Mutational analysis of a minibinder against a streptococcal DUF2969 protein

The binder covered an exposed strand of the target, the lysine-rich segment preceding it and one face of the neighbouring C-terminal helix. The target was a DUF2969 domain-containing protein from Streptococcus, and the binder an 87-residue miniprotein. All structures and binding effects described here were computed, not measured.

Target sequence: MSKKDKKIEIQINDAKVVVNKATIEGFELLVGKKVIGQIVEIDGKFAVVDKENVVGFHKKMDDAVAAIIESYNLNH

Starting binder: SESSEELLELAKEGKTIVAFKLEEEVMLDILEEFVEEVEKGNLKPTKEGFKKFLESLAGDGLVIVPESLYDFMEKNYEEVVERRKKQ

Backbone model:
Amino acid sequence: MSKKDKKIEIQINDAKVVVNKATIEGFELLVGKKVIGQIVEIDGKFAVVDKENVVGFHKKMDDAVAAIIESYNLNH
Amino acid sequence: SESSEELLELAKEGKTIVAFKLEEEVMLDILEEFVEEVEKGNLKPTKEGFKKFLESLAGDGLVIVPESLYDFMEKNYEEVVERRKKQ
Repeated sequence: MSKKDKKIEIQINDAKVVVNKATIEGFELLVGKKVIGQIVEIDGKFAVVDKENVVGFHKKMDDAVAAIIESYNLNH
Repeated sequence: SESSEELLELAKEGKTIVAFKLEEEVMLDILEEFVEEVEKGNLKPTKEGFKKFLESLAGDGLVIVPESLYDFMEKNYEEVVERRKKQ
């Protein structure tokens, strides 16, 4: 197994995120050129957004990021 | 929180987040390497030691370790130690 096969490298960028037909400033995570998840801060919590729907809330940004990465990891 | 600020600063600096594949073969290989480092006395067999090990693999990237990987390490650590003794 090569060393490259162990790691997943993710970029996090500012992004315009659509939630319930509204556009909100937030973040997106990418593997290569593929967006694997989005995050917006709502009322001091970090909402994970999938296909324009909130699928979870987290108190900390790193927990929201970890949830997105774990979901990607388990399905790819 | 402080974790949130750290991630936002990394986005501004253009640094990479690094995670590890949750495939069983990959996790076992990582765990075997970690056990070897513990046996050498370089790391402690703790979550903190395991995170330090993963950080050593990640280079300049920020490591994000999901709880399922910590759980895998904790559940399988002793089995890996025992396998190494039988080699």

Each step mutated the incumbent, the best design up to that point. Residues belong to the binder unless labelled as the target's.

Step 1. The T16R, V26H variant was predicted to bind far more loosely than the starting design. Thr16 had rested against target Glu9 and hydrogen-bonded to target Gln11, whereas Arg16 only grazed the glutamate. His26 still touched target Lys6, so the loss at position 16 offered the more visible explanation.

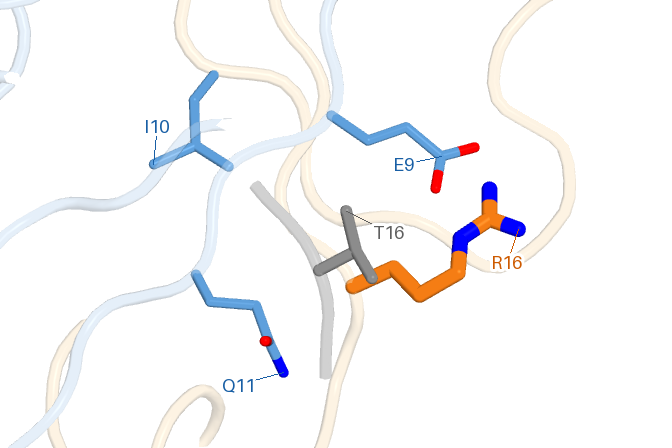
T16R beside target Glu9, Ile10 and Gln11, with the old side chain gray, the new one orange and target residues blue. Dashes in these pictures mark polar contacts in a single prediction; the discussion ignores those that don't recur across predictions.

Step 2. The binder was modified through S3T, L22K and V26A, and its predicted affinity fell sharply. Thr3 reached target Asp62, and Lys22 traded contact with target Leu74 for a salt bridge to target Glu70. Ala26 still met target Lys6, but Phe20 lost its packing and Asp29 its salt bridge there, perhaps outweighing those gains.

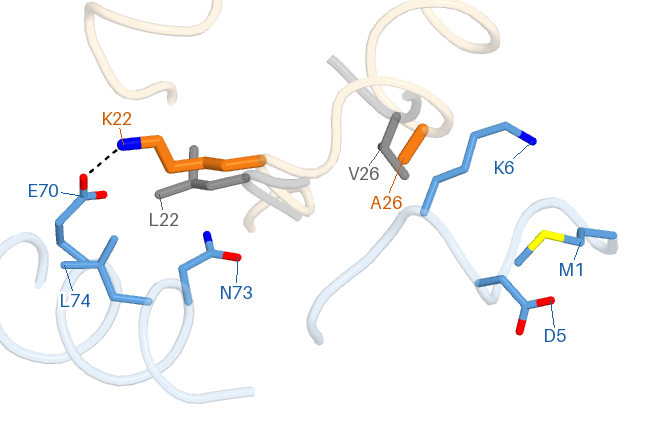
L22K and V26A with target Lys6, Glu70, Asn73 and Leu74.

Step 3. With E25L and I30W, the modelled association deteriorated. Leu25 made no lasting contact, while Trp30 extended to target Lys3. Target Lys6 lost its salt bridge with Glu33 and its contact with Phe20, suggesting that the bulky indole disturbed its surroundings.

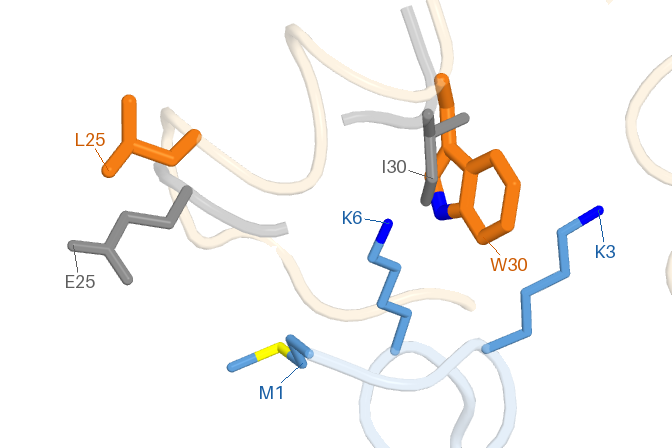
I30W and E25L with target Met1, Lys3 and Lys6.

Step 4. The L7F, A19E, L22Y variant was computed to be much weaker than the incumbent. It could not be placed reliably on the target. Ala19 had paired through its backbone with target Ile8, and a charge in that hydrophobic neighbourhood may have been costly.

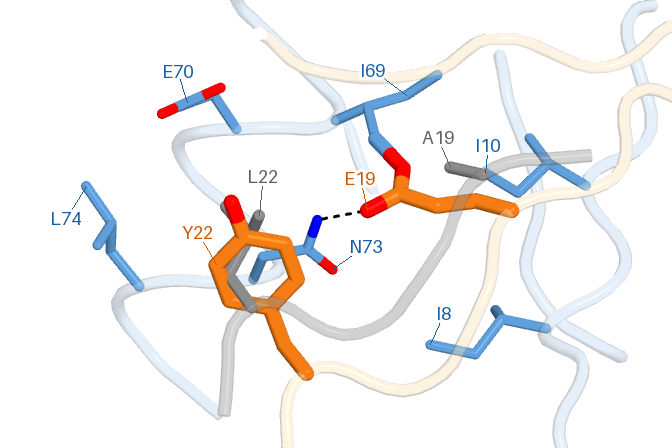
A19E and L22Y with target Ile8, Ile10, Ile69 and Asn73.

Step 5. K21Q, E25N and E33R were introduced, and predicted affinity fell. Gln21 kept the backbone pairing with target Lys6 but lost the hydrogen bond to target Asp5, and Asn25 stayed peripheral. Charge reversal at position 33 removed the salt bridge to target Lys6, a plausible further cost.

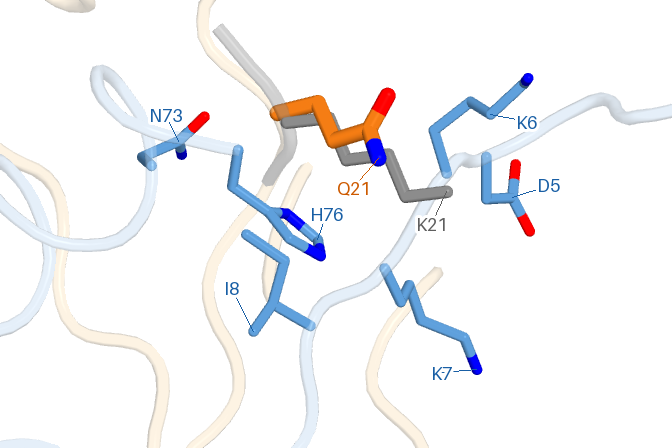
K21Q with target Asp5, Lys6 and Ile8.

Step 6. With A11S, G14K and V18L, modelled binding weakened. Ser11 left target Ile12 and hydrogen-bonded to target Asp14, Leu18 shifted from target Lys7 to target Glu9, and Lys14 hardly engaged. The new polar contact apparently did not repay the displaced packing.

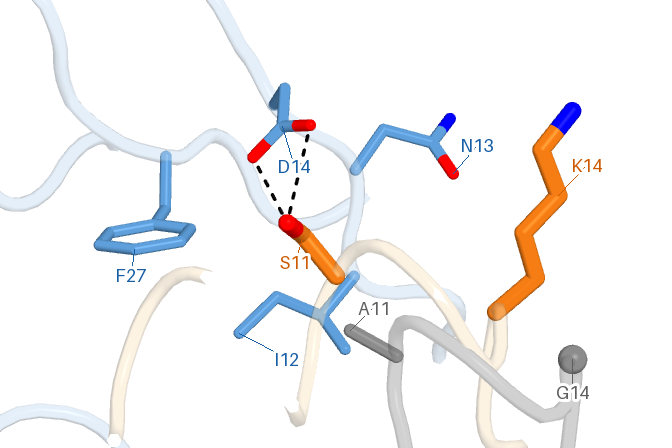
A11S and G14K with target Ile12, Asn13, Asp14 and Phe27.

Step 7. The L22N, E74L variant was predicted to bind more tightly and became the incumbent. Asn22 stayed against target Asn73 but released target Leu74, and the binder's own position 74 lay outside the interface. Leu8, Ala11 and Ala19 gained contacts with target Met61, Phe27 and Ile69, respectively. Better hydrophobic seating was a possible cause, though neither mutation could be credited alone.

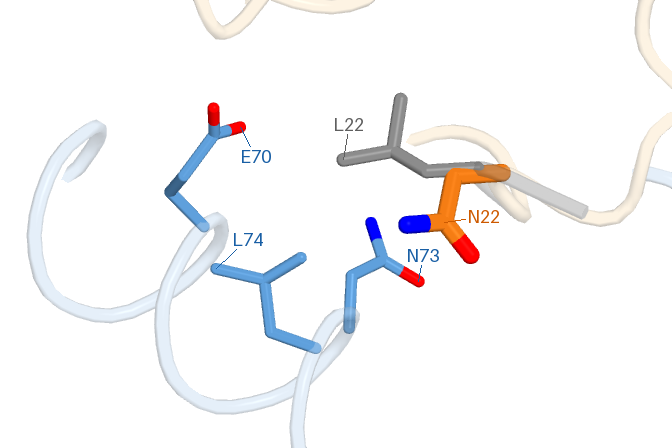
L22N with target Glu70, Asn73 and Leu74.

Step 8. The binder received I17Y, N22L and L57I, and its computed affinity dropped steeply. Tyr17 retained the strand pairing and reached target Val65, Leu22 regained target Leu74, and the backbone hydrogen bond to target Lys7 passed from position 57 to Ala58. These contacts did not explain so large a loss.

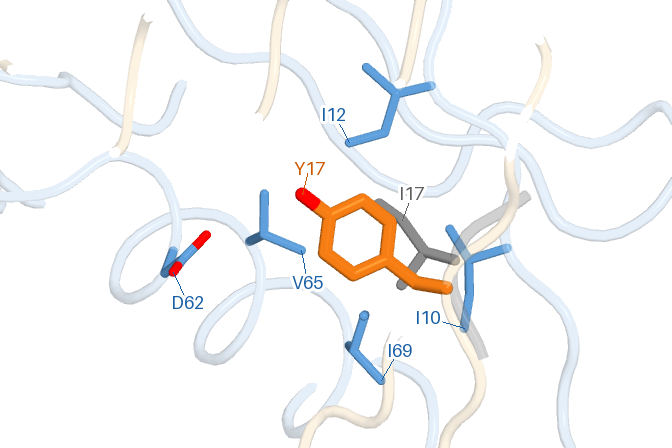
I17Y with target Ile10, Ile12 and Val65.

Step 9. With L7E, V18I and K21P, the predicted association worsened. Glu7 abandoned target Met61 and Val65 and brought a negative charge near target Asp62. Pro21, lacking an amide hydrogen, lost the backbone bond to target Lys6, and the bond to target Asp5 also disappeared. Ile18 added contact with target Glu9, apparently too little to compensate.

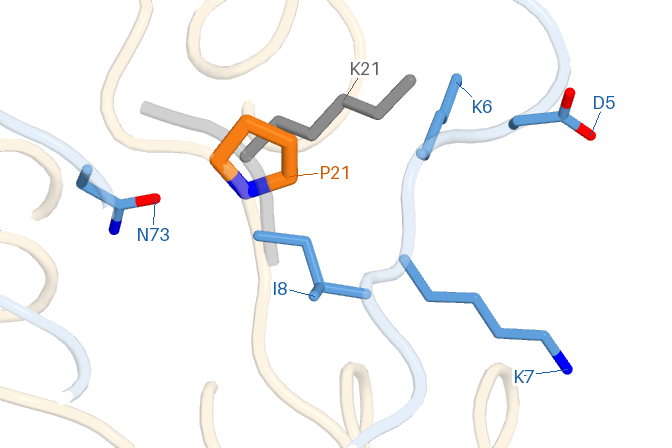
K21P with target Asp5, Lys6 and Ile8.

Step 10. The L7Y, I64M, S68A variant was computed to be tighter than the incumbent, and all three mutations were carried forward. Tyr7 kept the leucine's contacts, added target Ile12 and hydrogen-bonded to target Asp62. A ring bearing a hydroxyl plausibly suited this hydrophobic patch with its acidic rim, although its effect was not isolated. Met64 touched the same residues as Ile64, while Ala68 gave up a hydrogen bond to target Glu70.

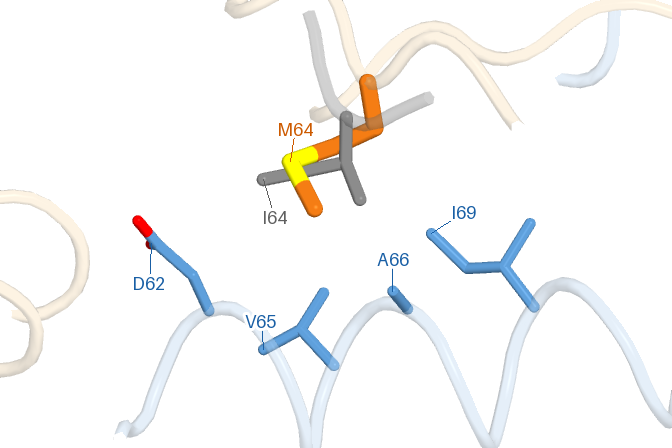
I64M with target Asp62, Val65, Ala66 and Ile69.

Step 11. The binder was altered by Y7L, L8I and E23K, and its expected affinity declined. Leu7 lost target Ile12 and Val65 along with the hydrogen bond to target Asp62. Ile8 gained target Met61 and Lys23 found no stable partner, leaving removal of the tyrosine as the likeliest cause.

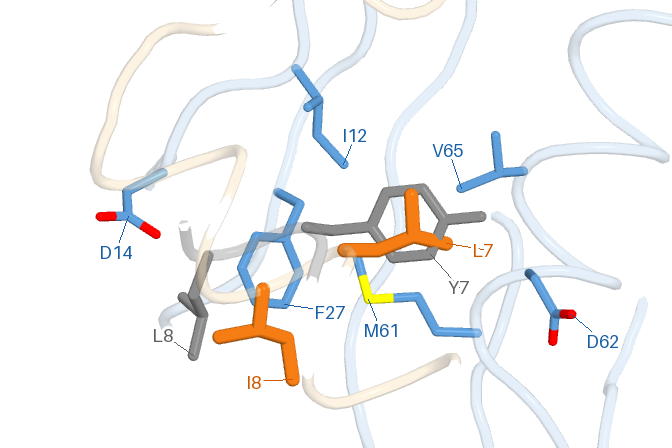
Y7L and L8I with target Ile12, Phe27, Met61 and Asp62.

Step 12. With Y7L, V26D and A68S, the modelled association deteriorated greatly. Leu7 again lacked the tyrosine's hydrogen bond, and Ser68 did not engage the target. Asp26 lay against target Lys6 without forming a salt bridge, so it may have shed water with little in return.

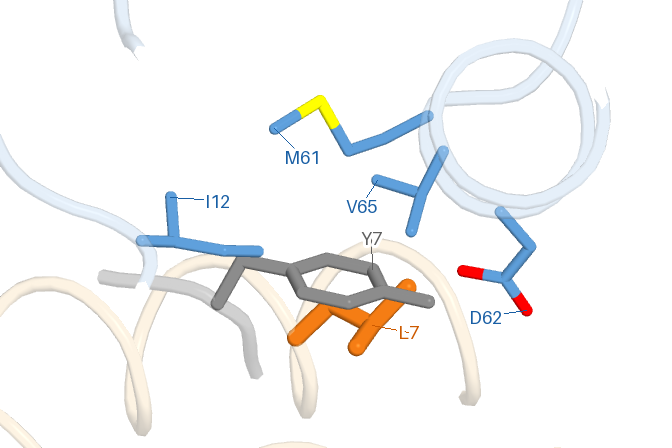
Y7L with target Ile12, Met61, Asp62 and Val65.

Step 13. The T16R, K21S, N22K variant was predicted to be looser than the incumbent. Arg16 added contact with target Gln11, and Lys22 formed a salt bridge with target Glu70. The short Ser21, however, no longer reached target Asp5 or Ile8, which may have mattered more.

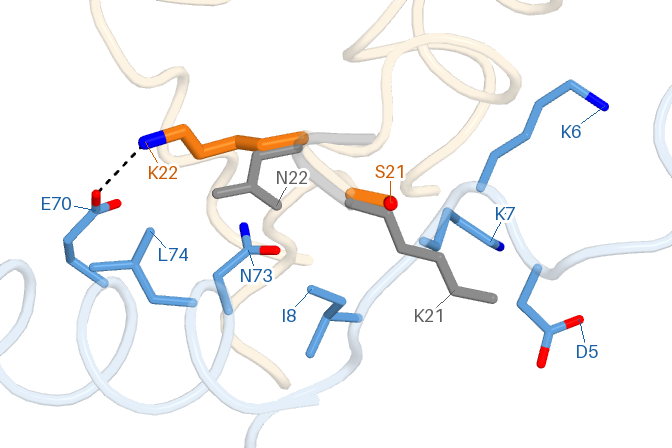
K21S and N22K with target Asp5, Ile8, Glu70 and Asn73.

Step 14. Y7L and V26D were applied together, and computed affinity fell sharply. The hydrogen bond to target Asp62 disappeared, and Phe20 lost contact with target Lys6, although Asp26 still touched it. A68S was thus not needed for the large loss in step 12, and the milder result of step 11 suggested that Asp26 carried its own cost.

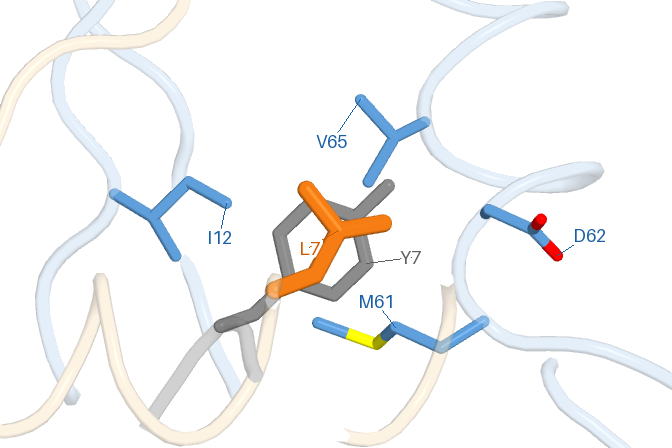
Y7L beside target Ile12, Met61, Asp62 and Val65.

Step 15. With K21T, N22K and V26G, predicted binding weakened. Thr21 lost target Asp5 and Ile8, and Gly26, having no side chain, scarcely met target Lys6. Once more, a salt bridge from Lys22 to target Glu70 seemed unable to offset the lost packing.

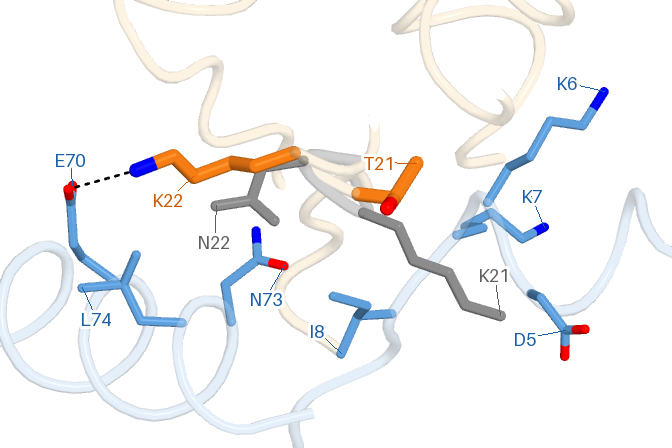
K21T and N22K with target Lys6, Ile8, Glu70 and Asn73.

Step 16. The K21Y, E23K, A68S variant was predicted to bind more tightly and replaced the incumbent. Tyr21 gave up the bond to target Asp5 but kept its backbone pairing and lay against target Lys6, Lys7, Ile8 and His76. Lys23 hydrogen-bonded to the backbone of target His76, while Ser68 stayed free. The broad ring and the lysine may together have secured the target's C-terminus.

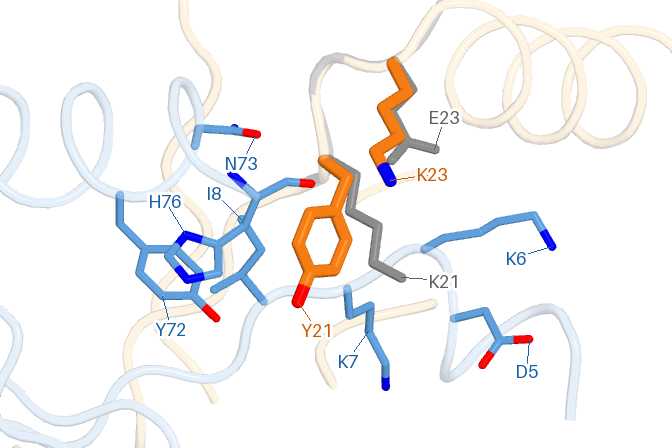
K21Y and E23K with target Lys6, Lys7, Ile8 and His76.

Step 17. The binder was modified through I17P, F20H and N22F, and its predicted affinity dropped steeply. No dependable bound arrangement emerged. Ile17 had paired with the backbone of target Ile10, and proline probably disrupted that pairing, though changes at positions 20 and 22, both previously bonded to target Asn73, could have contributed.

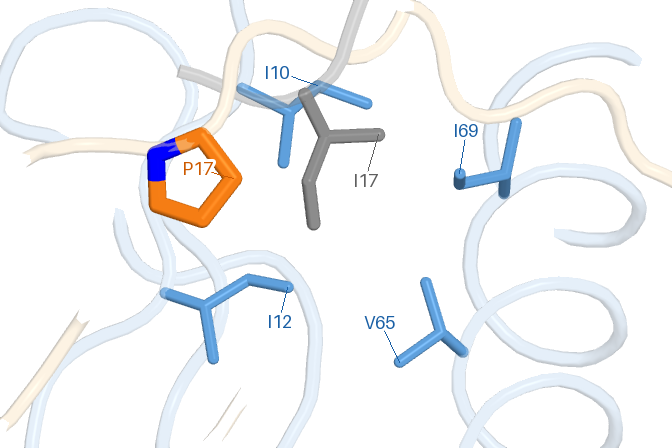
I17P with target Ile10, Ile12, Val65 and Ile69.

Step 18. With S3E, Y7A and N22L, the computed association worsened. Glu3 made no lasting contact, and Leu22 preserved the interactions with target Asn73. Ala7 held only target Asp62, losing target Ile12, Met61 and Val65, and was presumably too small to cover that patch.

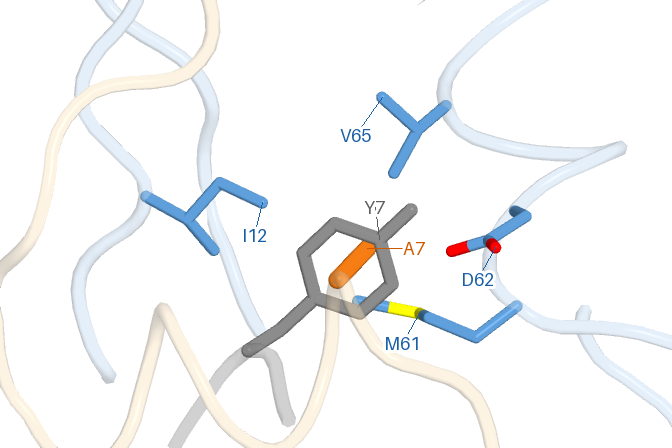
Y7A with target Ile12, Met61, Asp62 and Val65.

Step 19. The Y7A, T16V, N22M variant was predicted to be far looser than the incumbent. Ala7 only brushed the tyrosine's former site, and Val16 moved from target Ile10 and Gln11 to target Glu9. Met22 still held target Asn73. Comparison with step 18 suggested an added cost from replacing Thr16, without isolating it.

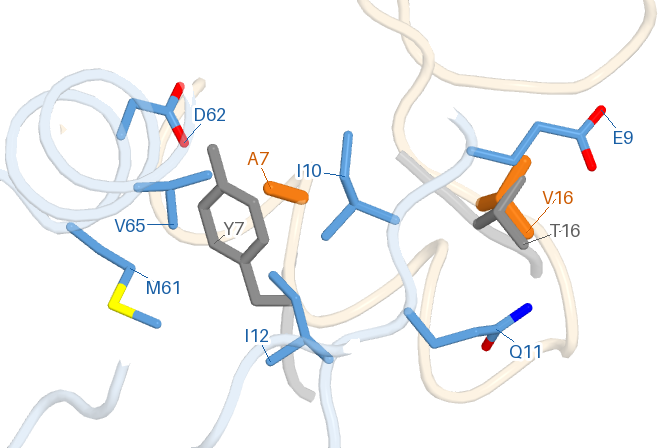
Y7A and T16V with target Glu9, Gln11, Ile12 and Asp62.

The best design was that of step 16, which was predicted to bind far better than the start. It carried L7Y, K21Y, L22N, E23K, I64M and E74L, with position 68 restored to serine.

Final binder: SESSEEYLELAKEGKTIVAFYNKEEVMLDILEEFVEEVEKGNLKPTKEGFKKFLESLAGDGLVMVPESLYDFMLKNYEEVVERRKKQ

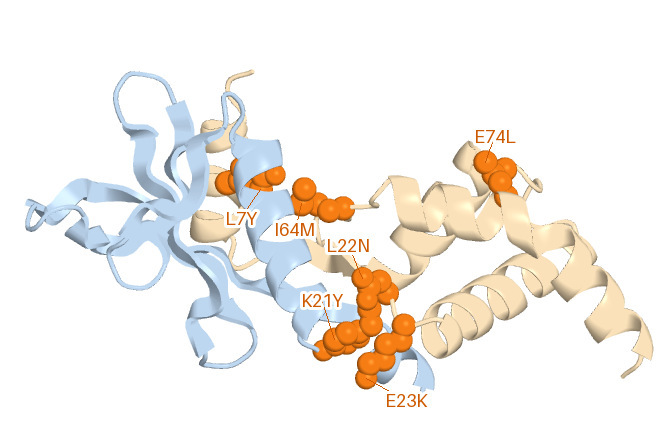
The final complex, with the target pale blue, the binder pale orange and side chains differing from the start as orange spheres.

Overall, the predictions favored a binder whose backbone at positions 17, 19 and 21 paired with target Ile10, Ile8 and Lys6, with isoleucine at 17, a small alanine at 19 and threonine just before, at 16. They favored two flanking tyrosines: Tyr7 to cover target Ile12, Met61 and Val65 while bonding to target Asp62, and Tyr21 to span the target's strand and its His76. Asn22 against target Asn73, Lys23 at the target's C-terminus and a hydrophobic residue at 64 completed that face. Target Lys6 was best accommodated by nonpolar packing from Phe20, Val26 and Ile30, with Glu33 meeting its charge.

The predictions disfavored proline at the paired positions, small or acidic residues at 7, short side chains at 21 and every tested replacement of Val26. A salt bridge to target Glu70 never accompanied a gain. Because mutations were always tested in combination, these preferences for individual positions remained inferences.